# Side-chain edits in a nanobody against an anti-sigma factor antagonist

Target, an anti-sigma factor antagonist from Streptomycetaceae: MGRGGDDSARPVEVAVRRSGGAMVLAVRGELDLDSFEPLRAALSEAVRQDASLVVVDMSQVTFCDSSTMNVLLRADADLGPGRLRIAAPSPFVARLFGLVGLQMVLPLRDTVEEALAGSEDLA

Starting nanobody, numbered sequentially along the chain: EVQLVESGGGLVKPGGSLRLSCAASGRTSIIIIMAWFRQAPGKEREFVSAISLGGITFYADSVKGRFTISRDNAKNSLYLQMNSLRAEDTAVYYCAATYLVADVRDRNTFGYWGQGTLVTVSS

Folding the sequences together gives this model.
């Protein structure tokens, strides 16, 4: 019981790419208090760069907790309204977001492409 | 910063009703959780009820079925309808808020507090 899975030992990874004027942060792994730092750091950098739109791609995220939700909420506050969107959260993660009402603060989209829609109009 | 101001307290007989209000002003656009706590003389401040931005409600067992929490997100207002009041409901009632996802029953997770409104239930 509690036997450490080889999957659970893998650190969280964040890959940053540009798509037009937007930054896309592709996150992989299980996000919790002990593992969210790569995401927090990437978001902090996006804030420092005053990114016009940041999309967090959660398609490879297998777990997300309240500490990670708070990392996202802090980044949204620092960026300002409408500049942080969430793409492709799993049904489980989307349900957790719904209980809190996070989707009323951070737009959730089914895909990165949908989350990027309209970003050129902001430029 | 957000400022919270409670109103609606007063003197009421057992079995009576009161409706508390809390107006939030200042930076209110992303208040995730609003809550009511109360403090009777000589006791610690205790959880009464909370509501998330998504509309999920929480109640202390002692008030469940008698109290109803609600919020108006457009007005950034919080309400507590208190019915079937009992002497043990006598306390100062405090409005609390947080911008973060938190354990609603832990008063230490709320960063913003009103000054309180006194409710006295007495013959």
């Amino acid at each position: 019981m509690g036997r450490g899975g080889d999957d659970s030992a893998r650190p969280v990874e964040v890959a940053v790419r540009r798509s037009g004027g937007a930054m896309v942060l592709a996150v992989r792994g299980e996000l919790d208090l002990d593992s969210f730092e790569p995401l927090r750091a990437a978001l902090s950098e996006a804030v420092r760069q005053d990114a016009s739109l940041v999309v967090v791609d959660m398609s490879q995220v297998t777990f997300c907790d309240s500490s990670t939700m708070n990392v996202l909420l802090r980044a949204d506050a620092d960026l300002g309204p409408g500049r942080l969107r969430i793409a492709a959260p799993s049904p489980f993660v989307a349900r957790l977001f719904g209980l809190v009402g996070l989707q009323m603060v951070l737009p959730l989209r089914d895909t990165v492409e949908e989350a990027l829609a309209g970003s050129e109009d902001l430029a | 910063e957000v400022q919270l101001v409670e109103s609606g307290g007063g003197l009421v007989k057992p079995g009576g009703s009161l409706r508390l209000s809390c107006a939030a002003s200042g930076r209110t656009s992303i208040i995730i959780i609003m809550a009511w706590f109360r403090q009777a003389p000589g006791k610690e401040r205790e959880f009464v009820s909370a509501i998330s931005l998504g509309g999920i409600t929480f109640y202390a067992d002692s008030v469940k079925g008698r109290f109803t929490i609600s919020r108006d997100n457009a007005k950034n207002s919080l309400y507590l309808q208190m019915n079937s009041l009992r002497a043990e409901d006598t306390a100062v009632y405090y409005c609390a808020a947080t911008y973060l996802v938190a354990d609603v029953r832990d008063r230490n997770t709320f960063g913003y507090w009103g000054q309180g409104t006194l409710v006295t239930v007495s013959s």

All structures and effects on binding were computed predictions, not measurements.

## Round 1: Ile30 to Arg and Leu100 to Tyr

With Ile30 to Arg and Leu100 to Tyr, the binder was predicted to bind far more strongly than the start. In CDR1, Arg30 traded contact with target Val105 for a salt bridge to Asp76 and packing against Ala77. In CDR3, Tyr100 kept leucine's contacts with target Asn70 and Arg74, reached Leu73 and hydrogen-bonded to Arg74. Either edit could explain the gain, and both were kept in the reference, the best design so far.

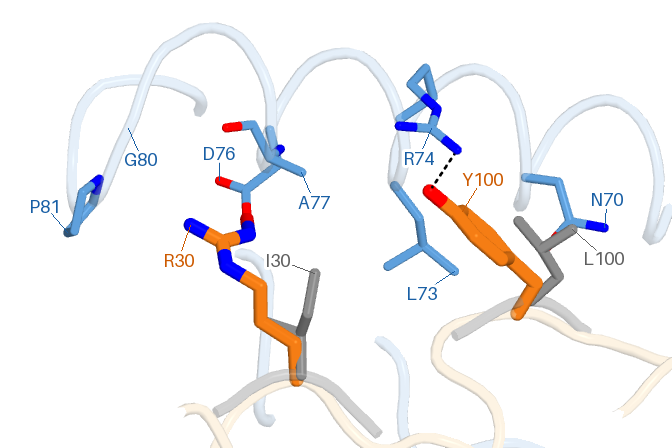
Leu100 to Tyr and Ile30 to Arg (old side chains gray, new orange) near target Asn70, Leu73, Arg74, Asp76 and Ala77 (blue). Only one of the repeated predictions is pictured each time, with dashes for its possible hydrogen bonds; only those that persist from model to model count as bonds in the text.

## Round 2: Leu53 to Arg and Val101 to Ile

Following Leu53 to Arg and Val101 to Ile, the modelled complex was less stable. In CDR2, Arg53 kept target Met104 but exchanged contact with Gly101 for a backbone hydrogen bond to Val100. In CDR3, Ile101 reached target Leu73, which binder Ile32 lost. A charge beside nonpolar methionine may have been unfavorable.

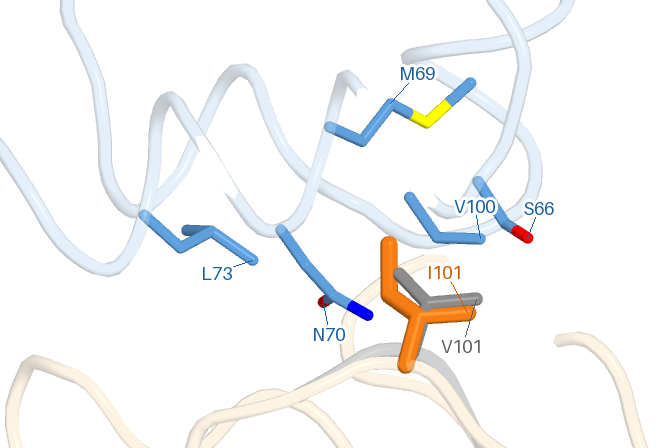
Val101 to Ile near target Ser66, Met69, Leu73 and Val100.

## Round 3: Ser52 to Asn and Ala102 to Val

Ser52 to Asn with Ala102 to Val raised predicted affinity, and the variant became the reference. Like serine, Asn52 in CDR2 hydrogen-bonded to the backbone of target Leu99 and rested against Val100. Neither residue at binder position 102 touched the target consistently, so the contacts left the gain unexplained.

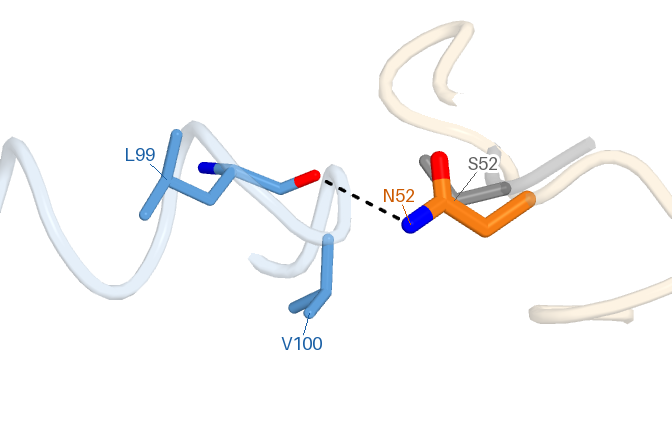
Ser52 to Asn beside target Leu99 and Val100.

## Round 4: Ile56 to Val and Tyr100 to His

Carrying Ile56 to Val and Tyr100 to His, the binder was expected to fall far short of the reference. In CDR2, Val56 only grazed target Leu99, where isoleucine had packed. His100 lost target Leu73 and Arg74 and scarcely met Asn70. Both smaller side chains apparently lacked reach.

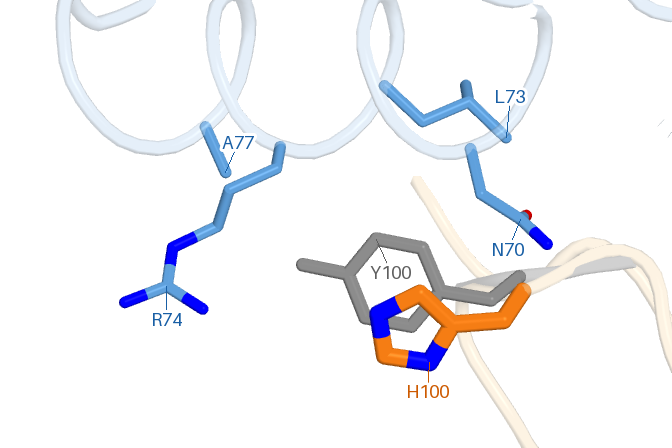
Tyr100 to His near target Asn70, Leu73 and Arg74.

## Round 5: Gly54 to Ile and Val101 to Ser

Modelled together, Gly54 to Ile and Val101 to Ser appeared to impair binding severely. The variant could not be placed reliably on the target. Gly54 in CDR2 had shared a backbone hydrogen bond with target Val100, while binder Val101 had packed against target Ser66 and Val100. Crowding at the first site or polarity at the second may have been responsible.

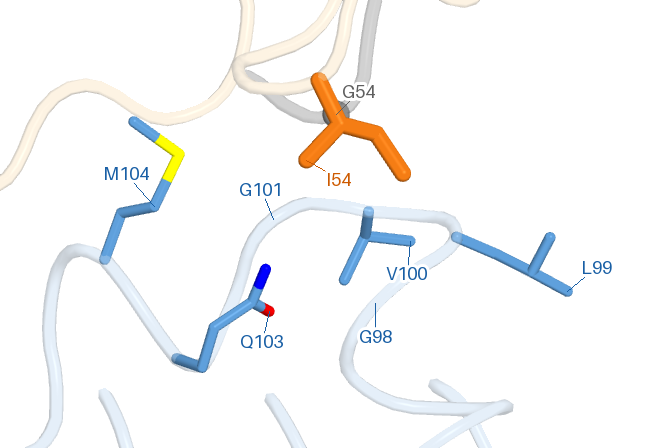
Gly54 to Ile, overlaid on the reference pose, near target Leu99, Val100 and Gly101.

## Round 6: Tyr99 to Leu and Val101 to Ala

The variant with Tyr99 to Leu and Val101 to Ala was predicted to bind far less strongly than the reference. CDR3 position 99 only brushed target Leu73, before and after. Ala101 kept its backbone hydrogen bond to target Asn70 and contact with Val100 but lost Ser66, suggesting that a methyl group underfilled the site.

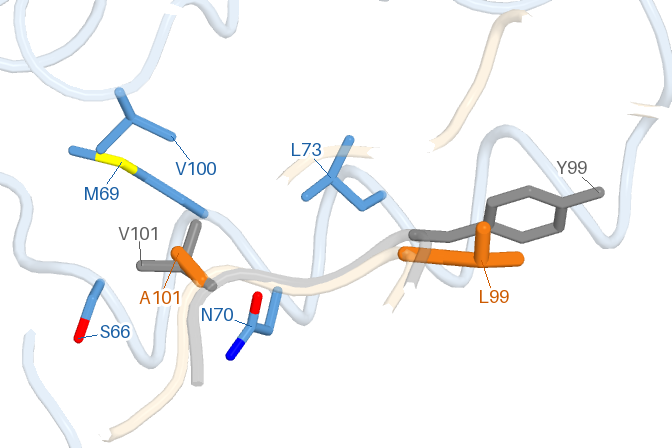
Val101 to Ala and Tyr99 to Leu near target Ser66, Asn70, Leu73 and Val100.

## Round 7: Gly54 to Ile and Val101 to Tyr

After Gly54 to Ile and Val101 to Tyr, the computed complex was much less stable. Tyr101 added contacts, including target Met69, Leu73 and Leu102, and hydrogen-bonded to the target backbone. However, Ile54 lost glycine's backbone bond to target Val100, binder Asn52 lost target Leu99 and Val100, and binder Ile56 also disengaged. The new contacts, including some in CDR1, seemingly could not offset a disturbed CDR2.

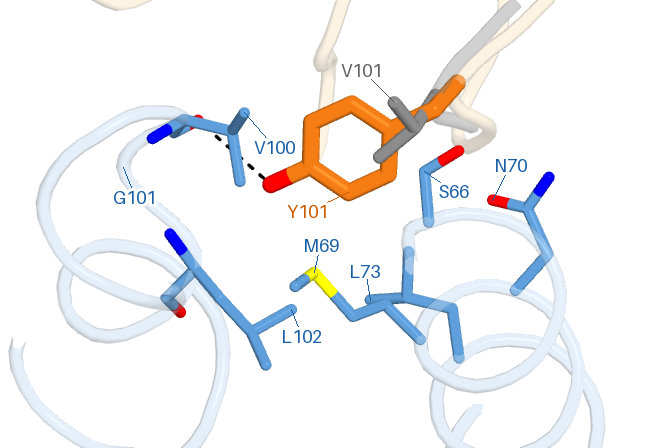
Val101 to Tyr near target Met69, Leu73, Val100 and Leu102.

## Round 8: Ile32 to Phe and Tyr100 to Asp

Ile32 to Phe with Tyr100 to Asp rendered the nanobody a far weaker predicted binder. In CDR1, Phe32 kept target Leu73 and added Val105. Asp100 formed a salt bridge with target Arg74 but gave up packing against it and Leu73, while CDR2 contacts rearranged. Charge pairing may have been a poor substitute for the ring's broad surface.

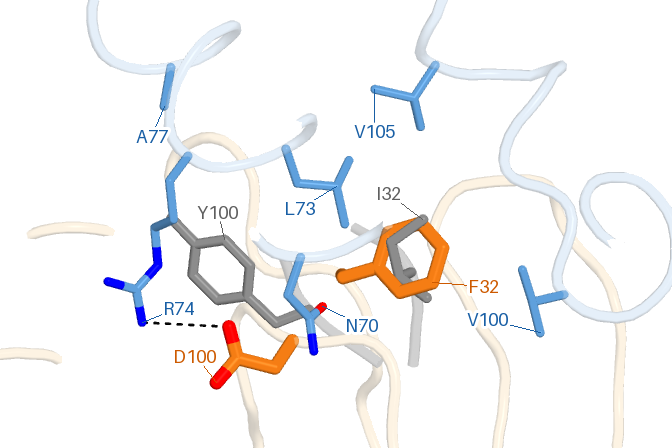
Tyr100 to Asp and Ile32 to Phe near target Leu73, Arg74 and Val105.

## Round 9: Tyr99 to Gly and Tyr100 to Glu

With Tyr99 to Gly and Tyr100 to Glu included, the binder was expected to underperform the reference. Position 99 stayed marginal to the interface. Glu100 lost target Leu73 and Arg74 and only skimmed Asn70, and binder Ile56 left target Leu99. Lost packing was a plausible cause, though glycine may also have loosened CDR3.

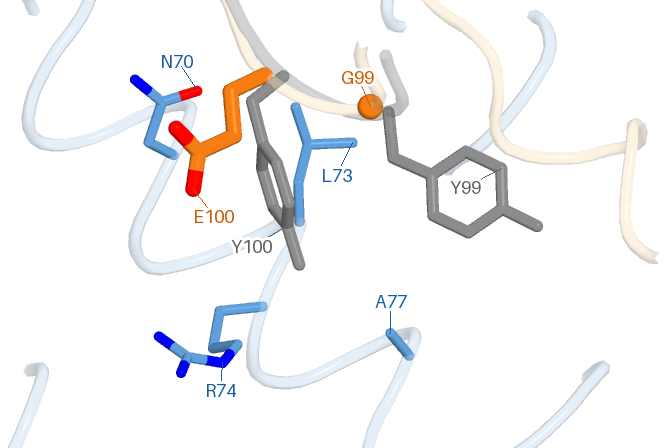
Tyr100 to Glu and Tyr99 to Gly near target Asn70, Leu73 and Arg74.

## Round 10: Ser29 to Gly and Arg30 to Lys

When modelled, Ser29 to Gly and Arg30 to Lys left binding about the same, and the reference stood. Gly29 lost serine's faint contact with target Val105. Lys30 settled against that residue, leaving target Asp76 and Ala77, which suggested that arginine's salt bridge was replaceable.

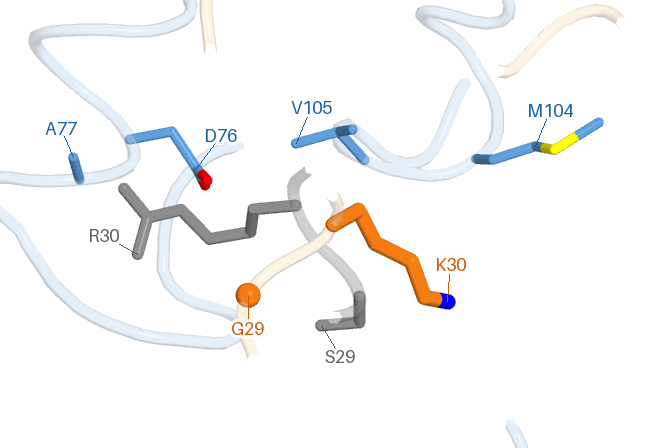
Arg30 to Lys and Ser29 to Gly near target Asp76, Ala77 and Val105.

## Round 11: Asn52 to Val and Tyr100 to Ile

The variant bearing Asn52 to Val and Tyr100 to Ile was computed to bind much more weakly. Val52 still touched target Val100 but, lacking a polar side chain, lost the hydrogen bond to Leu99. Ile100 retained only target Asn70, so hydrophobicity alone seemed insufficient to replace tyrosine.

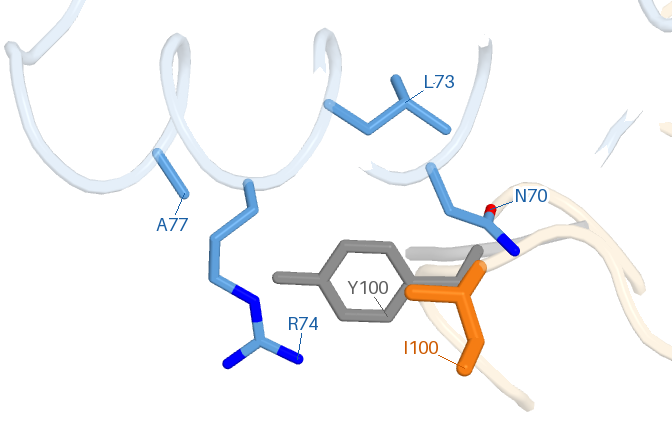
Tyr100 to Ile beside target Asn70, Leu73 and Arg74.

## Round 12: Ile32 to Thr and Tyr100 to His

Following Ile32 to Thr and Tyr100 to His, the predicted complex was far less stable. No dependable binding geometry emerged. Both original residues had lain against target Leu73, and smaller or more polar replacements probably covered it less well.

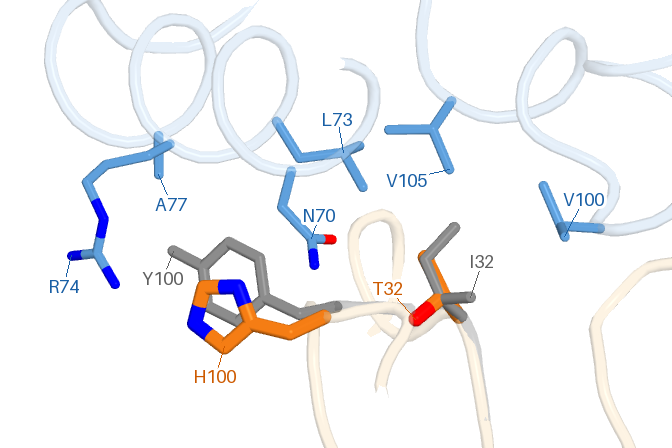
Tyr100 to His and Ile32 to Thr, overlaid on the reference pose, near target Asn70, Leu73 and Arg74.

## Round 13: Arg30 to Phe and Val101 to Ile

Arg30 to Phe with Val101 to Ile strengthened predicted binding, and both entered the reference. Phe30 exchanged target Asp76 and Ala77 for nonpolar contact with Met104. Ile101 preserved valine's interactions and, being one carbon larger, reached target Met69. Both plausibly improved hydrophobic packing, but neither was isolated, and Ile101 had accompanied a loss when paired with Arg53.

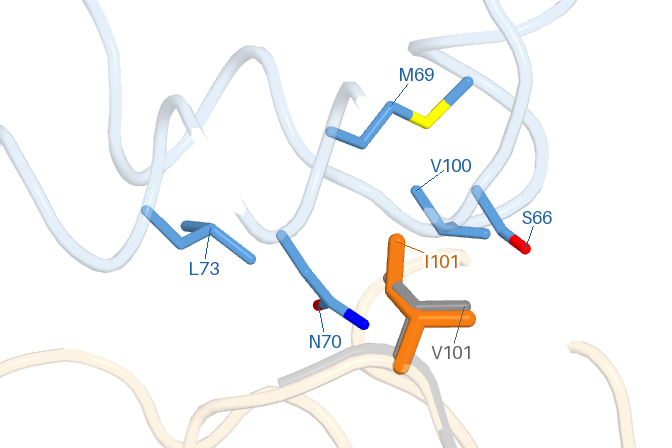
Val101 to Ile near target Ser66, Met69, Asn70 and Val100.

## Round 14: Tyr100 to Asp and Ile101 to Thr

Given Tyr100 to Asp and Ile101 to Thr, the binder was expected to trail the new reference by a wide margin. Its placement was uncertain. The original pair had covered target Met69, Leu73 and Val100, a nonpolar surface that short polar side chains presumably suited poorly.

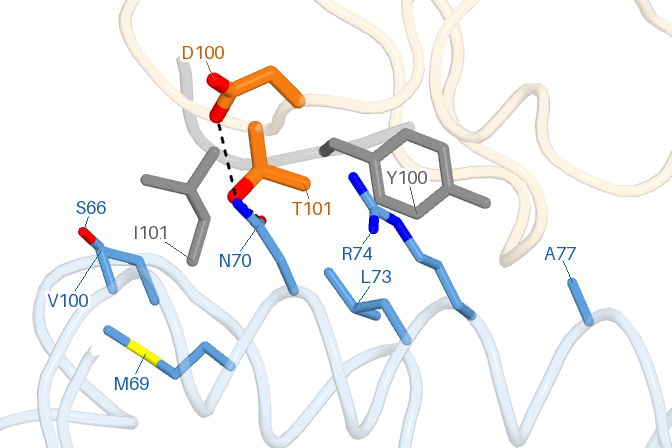
Ile101 to Thr and Tyr100 to Asp near target Met69, Leu73, Arg74 and Val100.

## Round 15: Tyr100 to Asn and Ile101 to Val

In the model, Tyr100 to Asn and Ile101 to Val greatly impaired binding. The new contacts could not be assigned with confidence. Because valine had served at position 101 in earlier references, suspicion fell mainly on losing tyrosine's packing against target Asn70, Leu73 and Arg74.

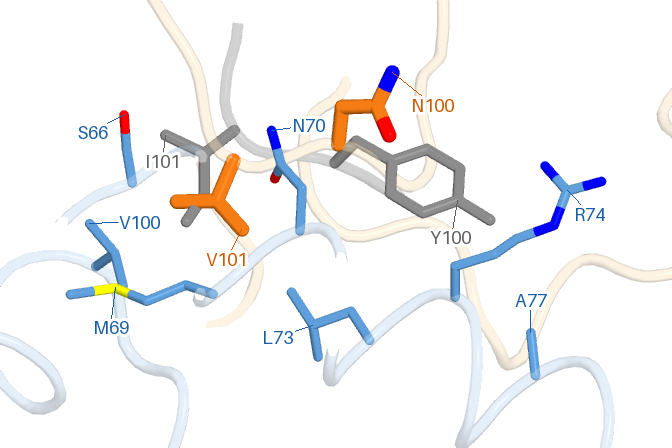
Ile101 to Val and Tyr100 to Asn near target Met69, Asn70, Leu73 and Arg74.

## Round 16: Asn52 to His and Ile101 to Thr

The variant combining Asn52 to His and Ile101 to Thr was predicted to bind far less strongly. It had no well-defined position on the target. Histidine may have disrupted asparagine's hydrogen bond to target Leu99, and threonine would have put a hydroxyl where isoleucine had met target Met69 and Val100.

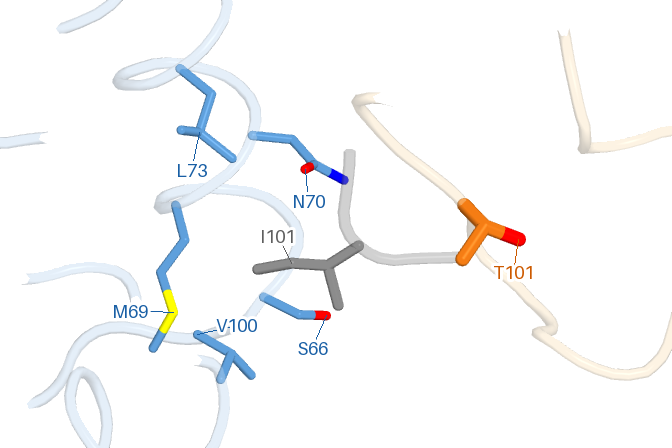
Ile101 to Thr, overlaid on the reference pose, near target Ser66, Met69 and Val100.

## Round 17: Leu53 to Asn and Gly54 to Ile

After Leu53 to Asn and Gly54 to Ile, the computed stability of the complex fell sharply. The structure was too uncertain to interpret. Asparagine may have sacrificed leucine's packing against target Gly101 and Met104, while isoleucine may have hindered the close backbone approach to target Val100.

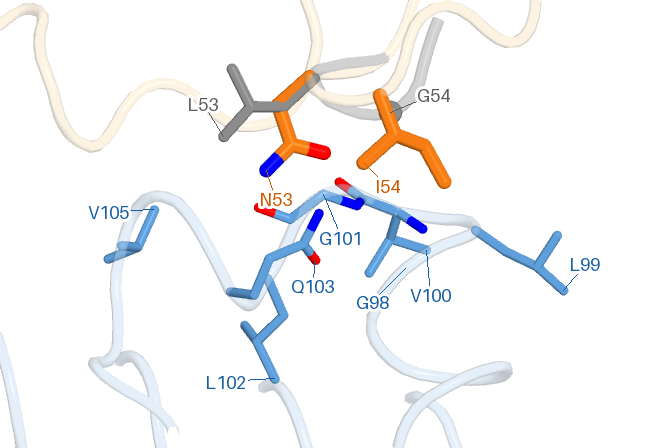
Leu53 to Asn and Gly54 to Ile, overlaid on the reference pose, near target Leu99, Val100 and Gly101.

## What the predictions favored

The best design came from round 13 and was predicted to bind far better than the start, with a confidently modelled interface. It differed by Phe30, Asn52, Tyr100, Ile101 and Val102.

Its sequence: EVQLVESGGGLVKPGGSLRLSCAASGRTSFIIIMAWFRQAPGKEREFVSAINLGGITFYADSVKGRFTISRDNAKNSLYLQMNSLRAEDTAVYYCAATYYIVDVRDRNTFGYWGQGTLVTVSS

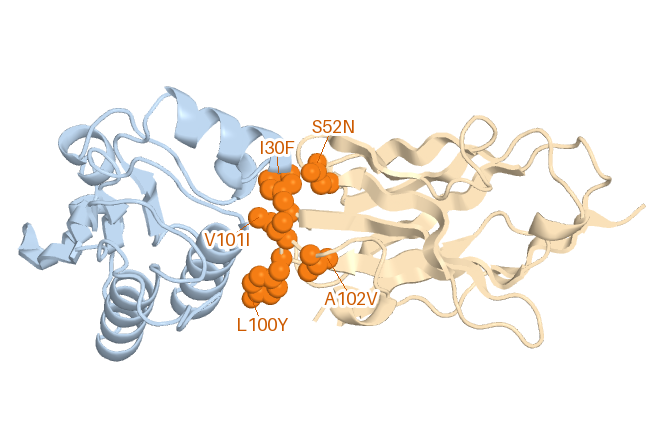
The final complex, with the target pale blue, the binder pale orange and side chains differing from the start as orange spheres.

Because edits came in pairs, preferences at single positions remained inferences. In CDR3, the predictions favored tyrosine at position 100, spanning Asn70, Leu73 and Arg74 on a target helix. At binder position 101 they favored isoleucine or valine, set against target Ser66 and Val100 with a backbone hydrogen bond to Asn70.

In CDR2, they favored a small hydrogen-bonding side chain at position 52 and glycine at 54, both engaging the target backbone, with nonpolar Leu53 and Ile56 alongside. In CDR1, Ile32 covered target Leu73, while position 30 accepted varied chemistry, with phenylalanine in the best design.

The predictions disfavored variants with smaller or acidic residues at binder position 100, tiny, polar or aromatic residues at 101, or bulky isoleucine at 54. An added salt bridge or extra contacts did not rescue designs that lost the tyrosine's packing or CDR2's hydrogen bonds.